# Lab notebook: a nanobody against an Arm DNA-binding domain-containing protein

The target is an Arm DNA-binding domain-containing protein from Tannerellaceae, and the sequence used may be a single domain of it. The binder is a nanobody. Structures and binding outcomes alike are computed here; nothing has been measured.

Target sequence: MKSTFSVIFYLKRQVVKKDGTVSVMGRITVDGSQTQFSCKLTVDPKLWDTKGGRVTGKSTAALEANRLLVDAHTHQQALSGNHGA

Starting nanobody sequence: EVQLVESGGGLVQPGGSLRLSCAASGRTSSLFSMAWFRQAPGQEREFVAGIILSVGRTLYADSVRGRFTNSRDNSKNTLYLQMNSLRAEDTAVYYCAAAPEFNVNTAYSAEGYDYWGQGTLVTVSS

In silico complex, binder last:
């Protein structure tokens, strides 16, 4: 069986900033071991799709945020050493 | 602590070009996004162009798309705004701004940015 790799994105709801936004975090799981990282994004929690792990809506900022989440996923997949796997 | 210093403003004719620079210093490795804003007399600061530093992705206000280009040098310490096909409506004080995060709620408003330069005046006049 191949080694496993996943990334999910979630809100750090324990810490709400003064403007009411919350930081987006990533969680990497590799063969059962987890690490977490900041996506360097903050978002209004009302605009977060928890099941999909993404920002809702079609504003330019939301689209750019979702592109950043895709880029973060791709970057983490590359760091897992999955070249040619 | 981050300091931002703009330069390159001046007087230019309609249709002309200018290149603005924003030199960042201090703890610049903490920065995630930078942007240009402008303020004409009697108006609020308006977003002009932004860049997400990790990927070099640029964002533009509709009023400048196709005429202005946001870019950064290899060191990530200087942000440029190349302004082409300038119009009288582009006359404003231009400000460089920076933040350690991208705030989806306020990315296009001054509230989304923590650090600001002093501004550089661009005047577009015949």
């Amino acid at each position: 069986m191949k080694s496993t790799f996943s990334v999910i994105f979630y809100l750090k709801r324990q810490v709400v900033k003064k403007d009411g936004t919350v930081s987006v975090m990533g969680r990497i799981t590799v063969d059962g071991s987890q690490t977490q990282f900041s996506c360097k994004l903050t978002v209004d929690p009302k605009l977060w799709d928890t099941k999909g792990g993404r920002v809702t809506g079609k504003s330019t900022a939301a689209l750019e945020a979702n592109r950043l989440l895709v880029d973060a996923h791709t970057h983490q997949q590359a760091l897992s050493g999955n070249h040619g796997a | 602590e981050v300091q931002l210093v703009e330069s390159g403003g001046g007087l230019v004719q309609p249709g002309g070009s200018l290149r603005l620079s924003c030199a960042a210093s201090g703890r610049t490795s903490s920065l995630f996004s930078m942007a240009w804003f402008r303020q004409a007399p009697g108006q609020e600061r308006e977003f002009v162009a932004g860049i997400i530093l990790s990927v070099g992705r640029t964002l533009y206000a509709d009023s400048v798309r196709g005429r202005f280009t946001n870019s950064r040098d290899n060191s990530k310490n200087t942000l440029y705004l190349q302004m082409n096909s300038l119009r009288a409506e582009d006359t404003a004080v231009y400000y460089c701004a920076a933040a350690p995060e991208f705030n989806v709620n306020t990315a296009y408003s001054a509230e989304g940015y923590d650090y600001w330069g002093q501004g550089t005046l661009v005047t577009v006049s015949s």

Residues are numbered sequentially along each chain, not by an antibody scheme.

In the starting model, CDR3 does most of the work. The backbones of binder F102 and V104 hydrogen-bond to the backbone of the target strand around K40 and T42, while their side chains meet L41, V43, A61 and E64. Binder E101 pairs with target K17, N103 hydrogen-bonds to D19 and T42, N105 rests on T21, and Y108 lies against T60 and A61. CDR2 covers the neighboring helices: R57 forms salt bridges with target E64 and D71 despite the nearby like charge of R67, L59 touches E64, and I52 meets L68. From CDR1, F32 contacts K40 and L68.

Each design below is built on the best one so far, called the parent.

## N105V

The substitution replaces a polar CDR3 residue, which rests on target T21, with a compact hydrophobic one. The outcome of N105V for engagement of the target is a predicted improvement, so V105 joins the parent. V105 keeps T21 and adds a contact with D44. Trading the amide for a small apolar side chain probably suits this edge of the site.

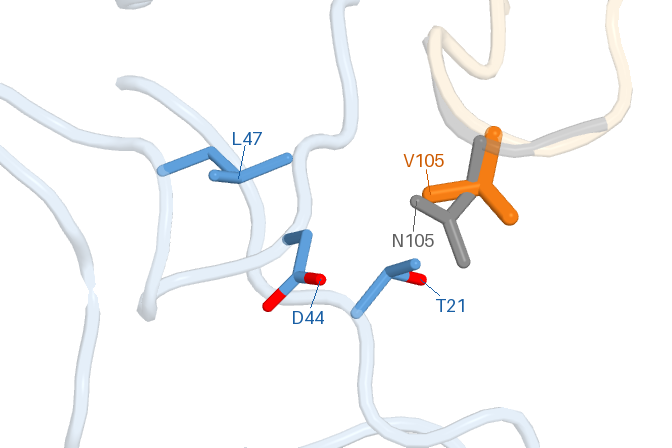
Close-up of N105V near target T21, D44 and L47, with the old side chain in gray, the new one in orange and the target's residues in blue. Dashes in these pictures mark polar contacts in a single prediction; some don't hold up in repeat predictions, and the text doesn't count them.

## N103D

Binder N103, in CDR3, hydrogen-bonds to target D19 and T42. The substitution keeps the side chain's size but gives it a negative charge. Applied to the parent, N103D strongly disfavors binding in the prediction, and N103 stays. D103 keeps the hydrogen bond to T42 but loses the one to D19, whose like charge now sits close by. Repulsion between the two acids is the likely reason.

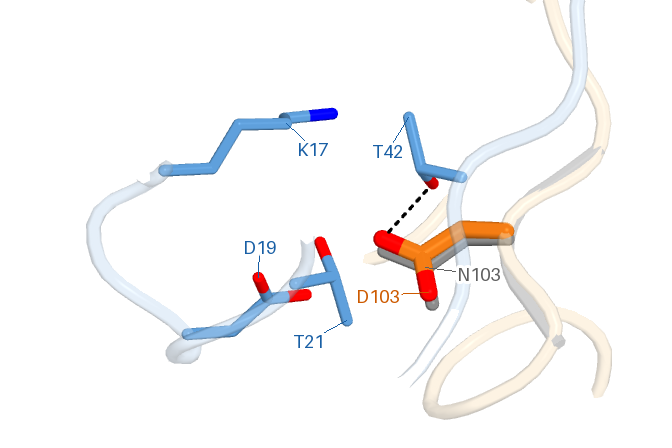
Close-up of N103D, with target K17, D19, T21 and T42 drawn.

## R57L + Y108F

Two substitutions come together. In CDR2, R57 gives up its salt bridges with target E64 and D71 for a neutral leucine. In CDR3, Y108, which lies on T60 and A61, loses its hydroxyl but keeps its ring. Here R57L + Y108F is examined, and modelled binding to the target is greatly diminished by it; the parent stands. The model no longer settles on a reliable placement, so there are no new contacts to read. Losing the positive charge opposite two acids may well contribute, but the pair does not separate the two effects.

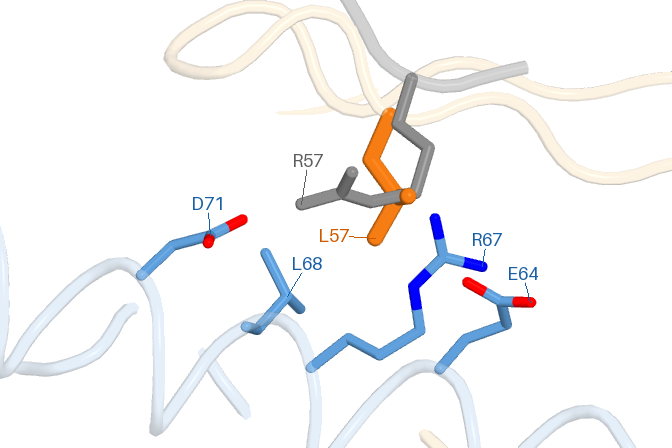
Close-up of R57L, with target E64, R67, L68 and D71 drawn.

## Y108G

This design tests Y108 alone, removing the whole side chain that covers target T60 and A61. Judged against the parent, Y108G confers greatly diminished predicted binding to the target and is not kept. G108 makes no lasting contact. Nearby, binder L59 picks up T60, while F102 loses E64. The lost side-chain surface is probably not made good by L59's small gain.

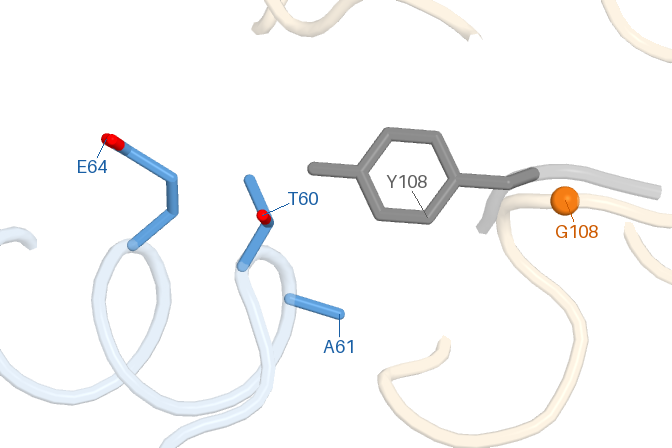
Close-up of Y108G, with target T60, A61 and E64 drawn.

## E101D + V104I

Both substitutions are conservative and both lie in CDR3. E101 forms a salt bridge with target K17 and touches K40; aspartate is shorter with the same charge. V104 pairs backbone to backbone with T42 and meets V43 and A61; isoleucine is slightly larger. The outcome of E101D + V104I for engagement of the target is a large predicted loss, and the parent is unchanged. Yet D101 keeps both lysines and adds a hydrogen bond to T42, and I104 keeps every contact of V104. Around them, N103 touches T42 without hydrogen-bonding to it, and Y108 loses T60. These modest shifts do not fully explain so large a drop, nor do they show which substitution is responsible.

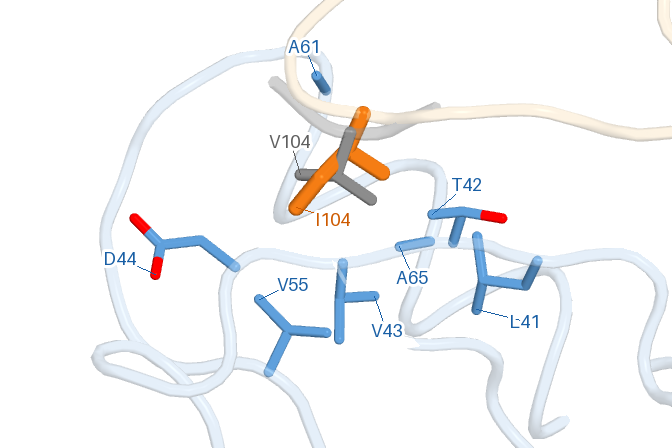
Close-up of V104I, with target L41, T42, V43, D44, V55, A61 and A65 drawn.

## V105I

The valine now at 105 touches target T21 and D44. Isoleucine keeps the hydrophobic character and adds one carbon. Applied to the parent, V105I disfavors binding in the prediction, so V105 remains. I105 still meets T21 but loses D44. The extra bulk probably fits this spot less well.

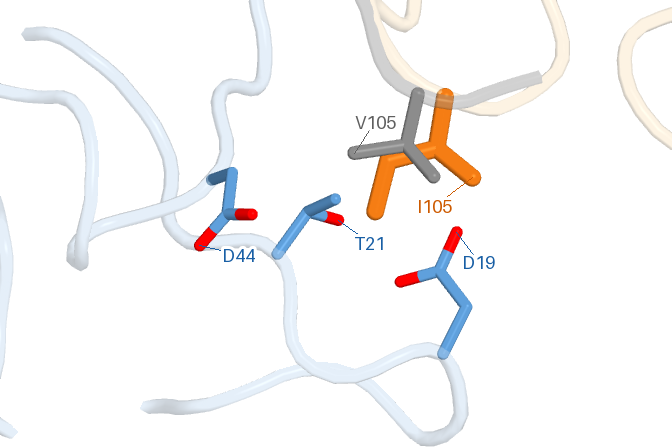
Close-up of V105I, with target D19, T21 and D44 drawn.

## R57Q + F102R

Here CDR2 loses a charge and CDR3 gains one. R57 holds target E64 and D71 through salt bridges; glutamine is polar but neutral. F102 hydrogen-bonds through its backbone to K40 and T42, and its ring covers L41, A61, E64 and L68; arginine is long and charged. Here R57Q + F102R is examined, and predicted binding to the target is greatly diminished by it. The parent holds. No dependable pose emerges, so the new contacts are unknown. Losing one charge pairing and one aromatic surface together is a plausible cause, though neither share can be assigned.

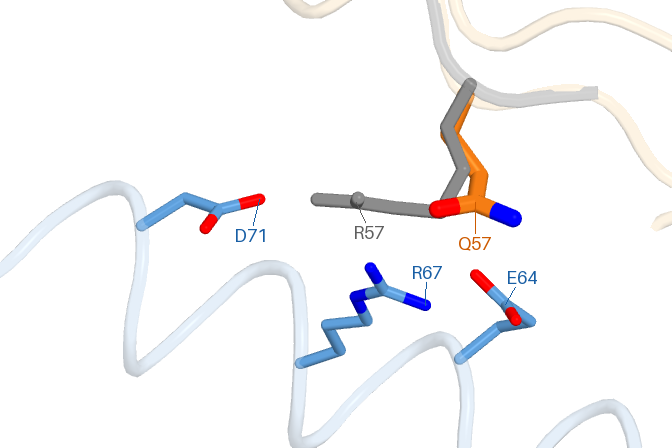
Close-up of R57Q laid onto the earlier design's pose, with target E64, R67 and D71 drawn.

## N103I + V104I

Two adjacent CDR3 residues both become isoleucine. N103 hydrogen-bonds to target D19 and T42, while V104 contacts V43 and A61 and pairs with T42 through its backbone. Judged against the parent, N103I + V104I confers greatly diminished predicted binding to the target, and neither is kept. The complex is not placed with confidence. Isoleucine's side chain cannot replace the hydrogen bonds of N103, which may be part of the reason, but the contribution of V104I remains unresolved.

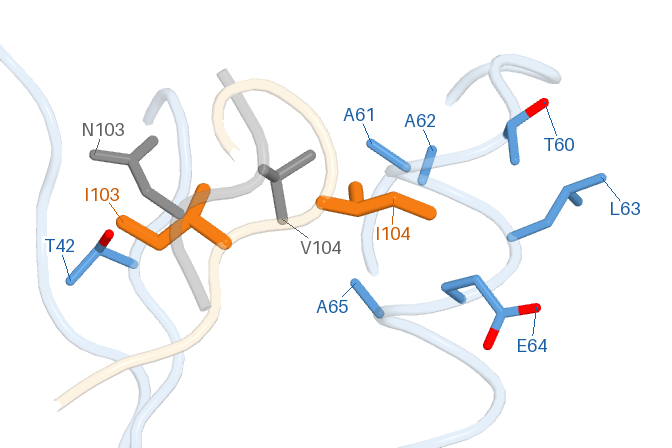
Close-up of V104I and N103I laid onto the earlier design's pose, with target T42, T60, A61, A62, L63, E64 and A65 drawn.

## F32Y

In CDR1, F32 lies against target K40 and L68. Tyrosine keeps the ring and adds a hydroxyl. The outcome of F32Y for engagement of the target is a predicted loss, and F32 stays. Y32 still meets K40 but no longer L68. The more polar ring is probably less at home beside a leucine.

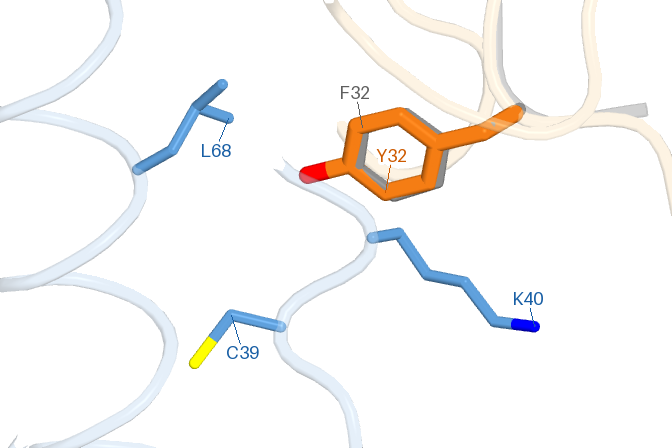
Close-up of F32Y, with target C39, K40 and L68 drawn.

## Y108K

Position 108 is tested again, this time with a long, positively charged chain in place of the ring that covers target T60 and A61. Applied to the parent, Y108K is predicted to be about binding-neutral, and Y108 is retained. K108 hydrogen-bonds to T60, L59 gains A61, and F102 loses E64. These gains and losses may roughly cancel, suggesting that a ring is not strictly required here.

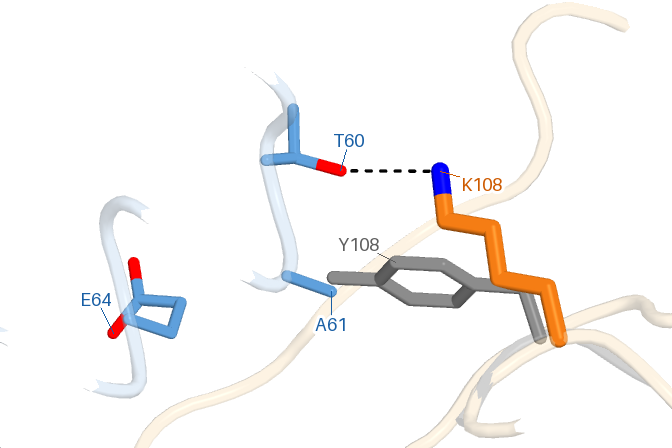
Close-up of Y108K, with target T60, A61 and E64 drawn.

## L59R + N103D

N103D returns, now joined by a CDR2 substitution. L59 touches target E64; arginine is longer and positively charged. N103 again exchanges its amide for an acid. Here L59R + N103D is examined, and computed binding to the target is enhanced by it, so both enter the parent. R59 itself makes no lasting contact. D103 forms a salt bridge with K17 and hydrogen bonds to T21 and T42, though D19 is still an unfavorable neighbor; V105 loses D44. The new pairing with K17 probably helps offset that repulsion. N103D alone was a large predicted loss on this same parent, so the gain belongs to the combination, and the contacts do not show how R59 contributes.

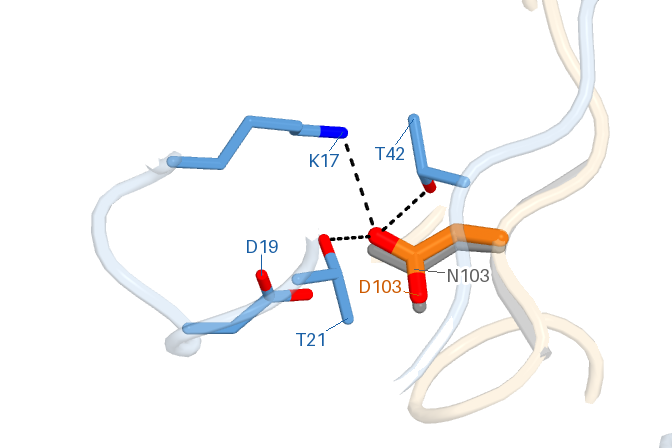
Close-up of N103D, with target K17, D19, T21 and T42 drawn.

## R57L + V105S

R57, still paired with target E64 and D71, becomes leucine, while V105, which rests on T21, becomes the smaller, polar serine. Judged against the parent, R57L + V105S confers greatly diminished predicted binding to the target, and both original residues stay. The model gives no trustworthy placement. The missing positive charge is again a likely contributor, but the effect of V105S is not isolated.

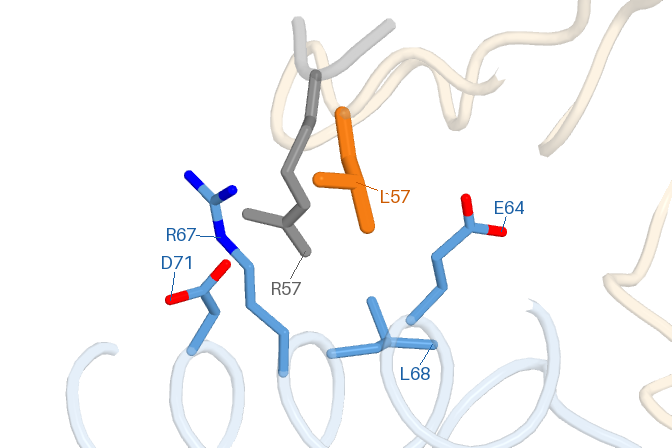
Close-up of R57L, with target E64, R67, L68 and D71 drawn.

## R57L + T106W

The same CDR2 substitution, which removes the charge facing E64 and D71, is paired with a change in CDR3. T106 has only a slight contact with target D19; tryptophan is far larger. The outcome of R57L + T106W for engagement of the target is a large predicted loss, and the parent continues. Again the pose is unreliable. Loss of the arginine's charge may matter here too, but T106W cannot be judged separately.

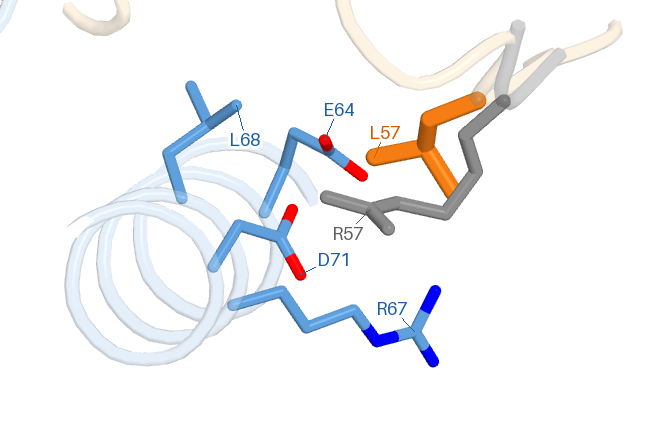
Close-up of R57L laid onto the earlier design's pose, with target E64, R67, L68 and D71 drawn.

## V104M

V104 is now changed alone. Its side chain meets target V43 and A61, and its backbone pairs with T42. Methionine is longer, unbranched and still hydrophobic. Applied to the parent, V104M favors binding in the prediction and is carried forward. M104 keeps the earlier contacts and adds D44, L47, V55 and A62. Its longer apolar chain probably covers more of this largely hydrophobic patch.

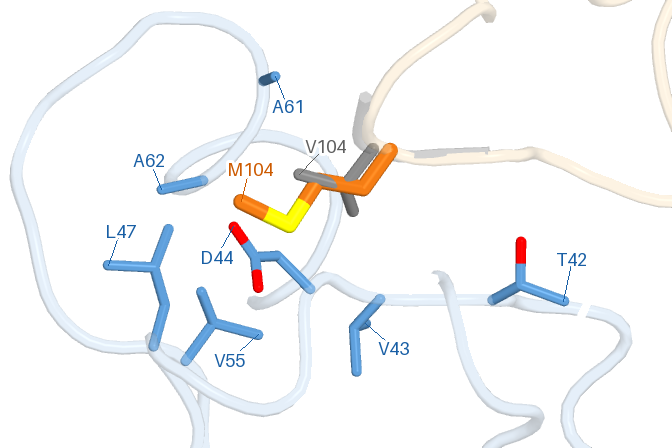
Close-up of V104M, with target T42, V43, D44, L47, V55, A61 and A62 drawn.

## M104K

The new methionine, in contact with target V43, D44, L47, V55, A61 and A62, gives way to lysine, which is also long but charged. Here M104K is examined, and predicted binding to the target is greatly diminished by it; M104 stays. No firm pose results. A positive charge is probably poorly suited to a patch made mostly of apolar side chains, even with D44 nearby.

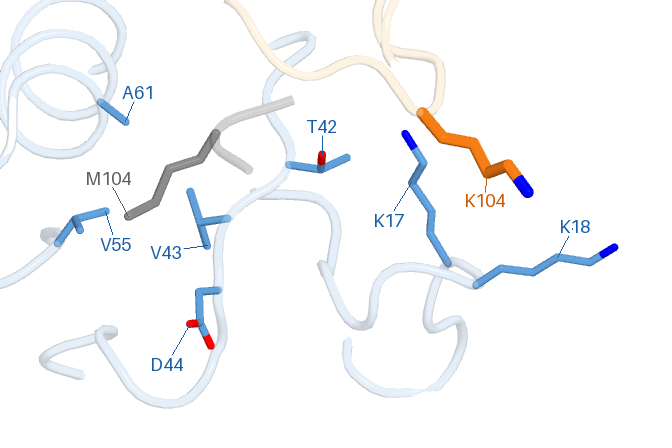
Close-up of M104K laid onto the earlier design's pose, with target K17, K18, T42, V43, D44, V55 and A61 drawn.

## R57F

R57 is now changed by itself, from a charged chain that pairs with target E64 and D71 to an aromatic ring. Judged against the parent, R57F confers greatly diminished predicted binding to the target, and R57 is kept. F57 touches R67, L68 and D71, but both salt bridges are gone, and M104 loses L47. Contact by the ring probably does not make up for the lost charge pairing.

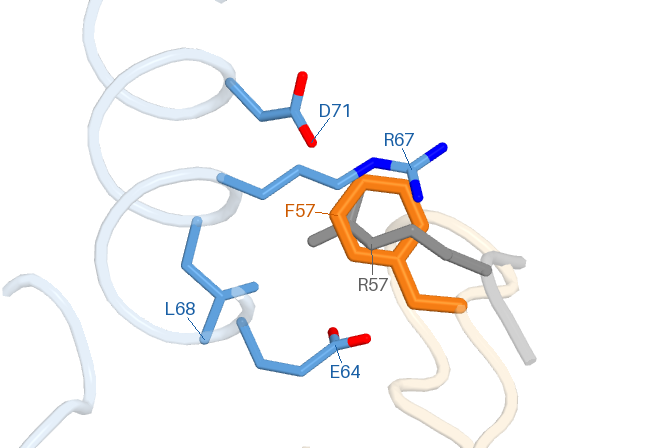
Close-up of R57F, with target E64, R67, L68 and D71 drawn.

## F32V + D103E

In CDR1, F32, which touches target K40 and L68, loses its ring to a smaller valine. In CDR3, D103, which pairs with K17 and hydrogen-bonds to T21 and T42, becomes the longer glutamate with the same charge. The outcome of F32V + D103E for engagement of the target is a large predicted loss, and neither is adopted. The pose is uncertain. Valine offers less surface than phenylalanine, which may contribute, but the two effects cannot be separated.

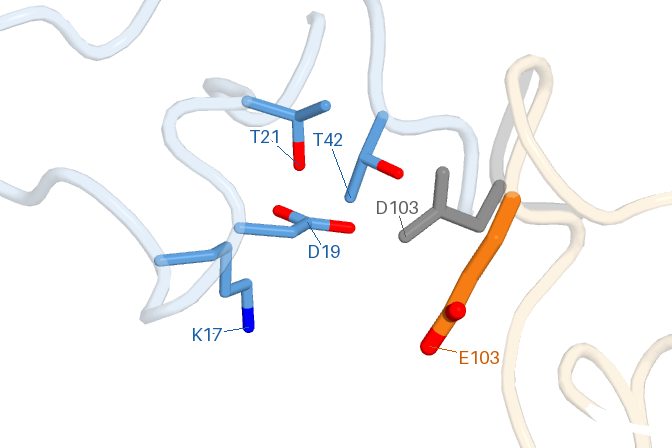
Close-up of D103E, with target K17, D19, T21 and T42 drawn.

## The final design

The best design overall carries L59R, N103D, V104M and N105V, and is predicted to bind far better than the starting nanobody.

Final nanobody sequence: EVQLVESGGGLVQPGGSLRLSCAASGRTSSLFSMAWFRQAPGQEREFVAGIILSVGRTRYADSVRGRFTNSRDNSKNTLYLQMNSLRAEDTAVYYCAAAPEFDMVTAYSAEGYDYWGQGTLVTVSS

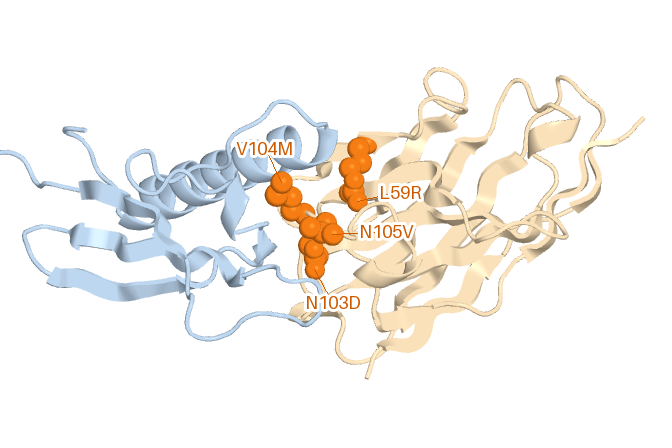
The whole final complex, with the target in pale blue, the binder in pale orange and the side chains that differ from the start as orange spheres.

## What this target wants from a binder

The predictions favor a CDR3 that pairs with the target strand through the backbones of 102 and 104 and places a long, flexible, uncharged hydrophobic side chain at 104. Methionine there reaches V43, L47, V55, A61 and A62. Lysine is disfavored, and isoleucine appears only in losing pairs, so its own effect is open.

At 57, the predictions favor arginine, facing target E64 and D71. Phenylalanine fails there alone; leucine and glutamine fail only alongside other changes, which fits the same need for positive charge without proving it. At 32, phenylalanine is favored over tyrosine beside K40 and L68, while valine is untested alone.

At 105, a small hydrophobic residue is favored: valine outranks both asparagine and isoleucine. Position 108 needs a side chain that can reach T60 or A61; tyrosine and lysine rank about equally, while glycine is heavily disfavored.

Position 103 depends on its surroundings. An acid there can pair with K17 but also sits near D19, and aspartate is favored only together with L59R. An acid at 101 also faces K17, and the starting glutamate remains the safer choice, since aspartate was tried only in a losing pair. Above all, the predictions advise against giving up the charge at 57 or putting one into the apolar patch beneath 104.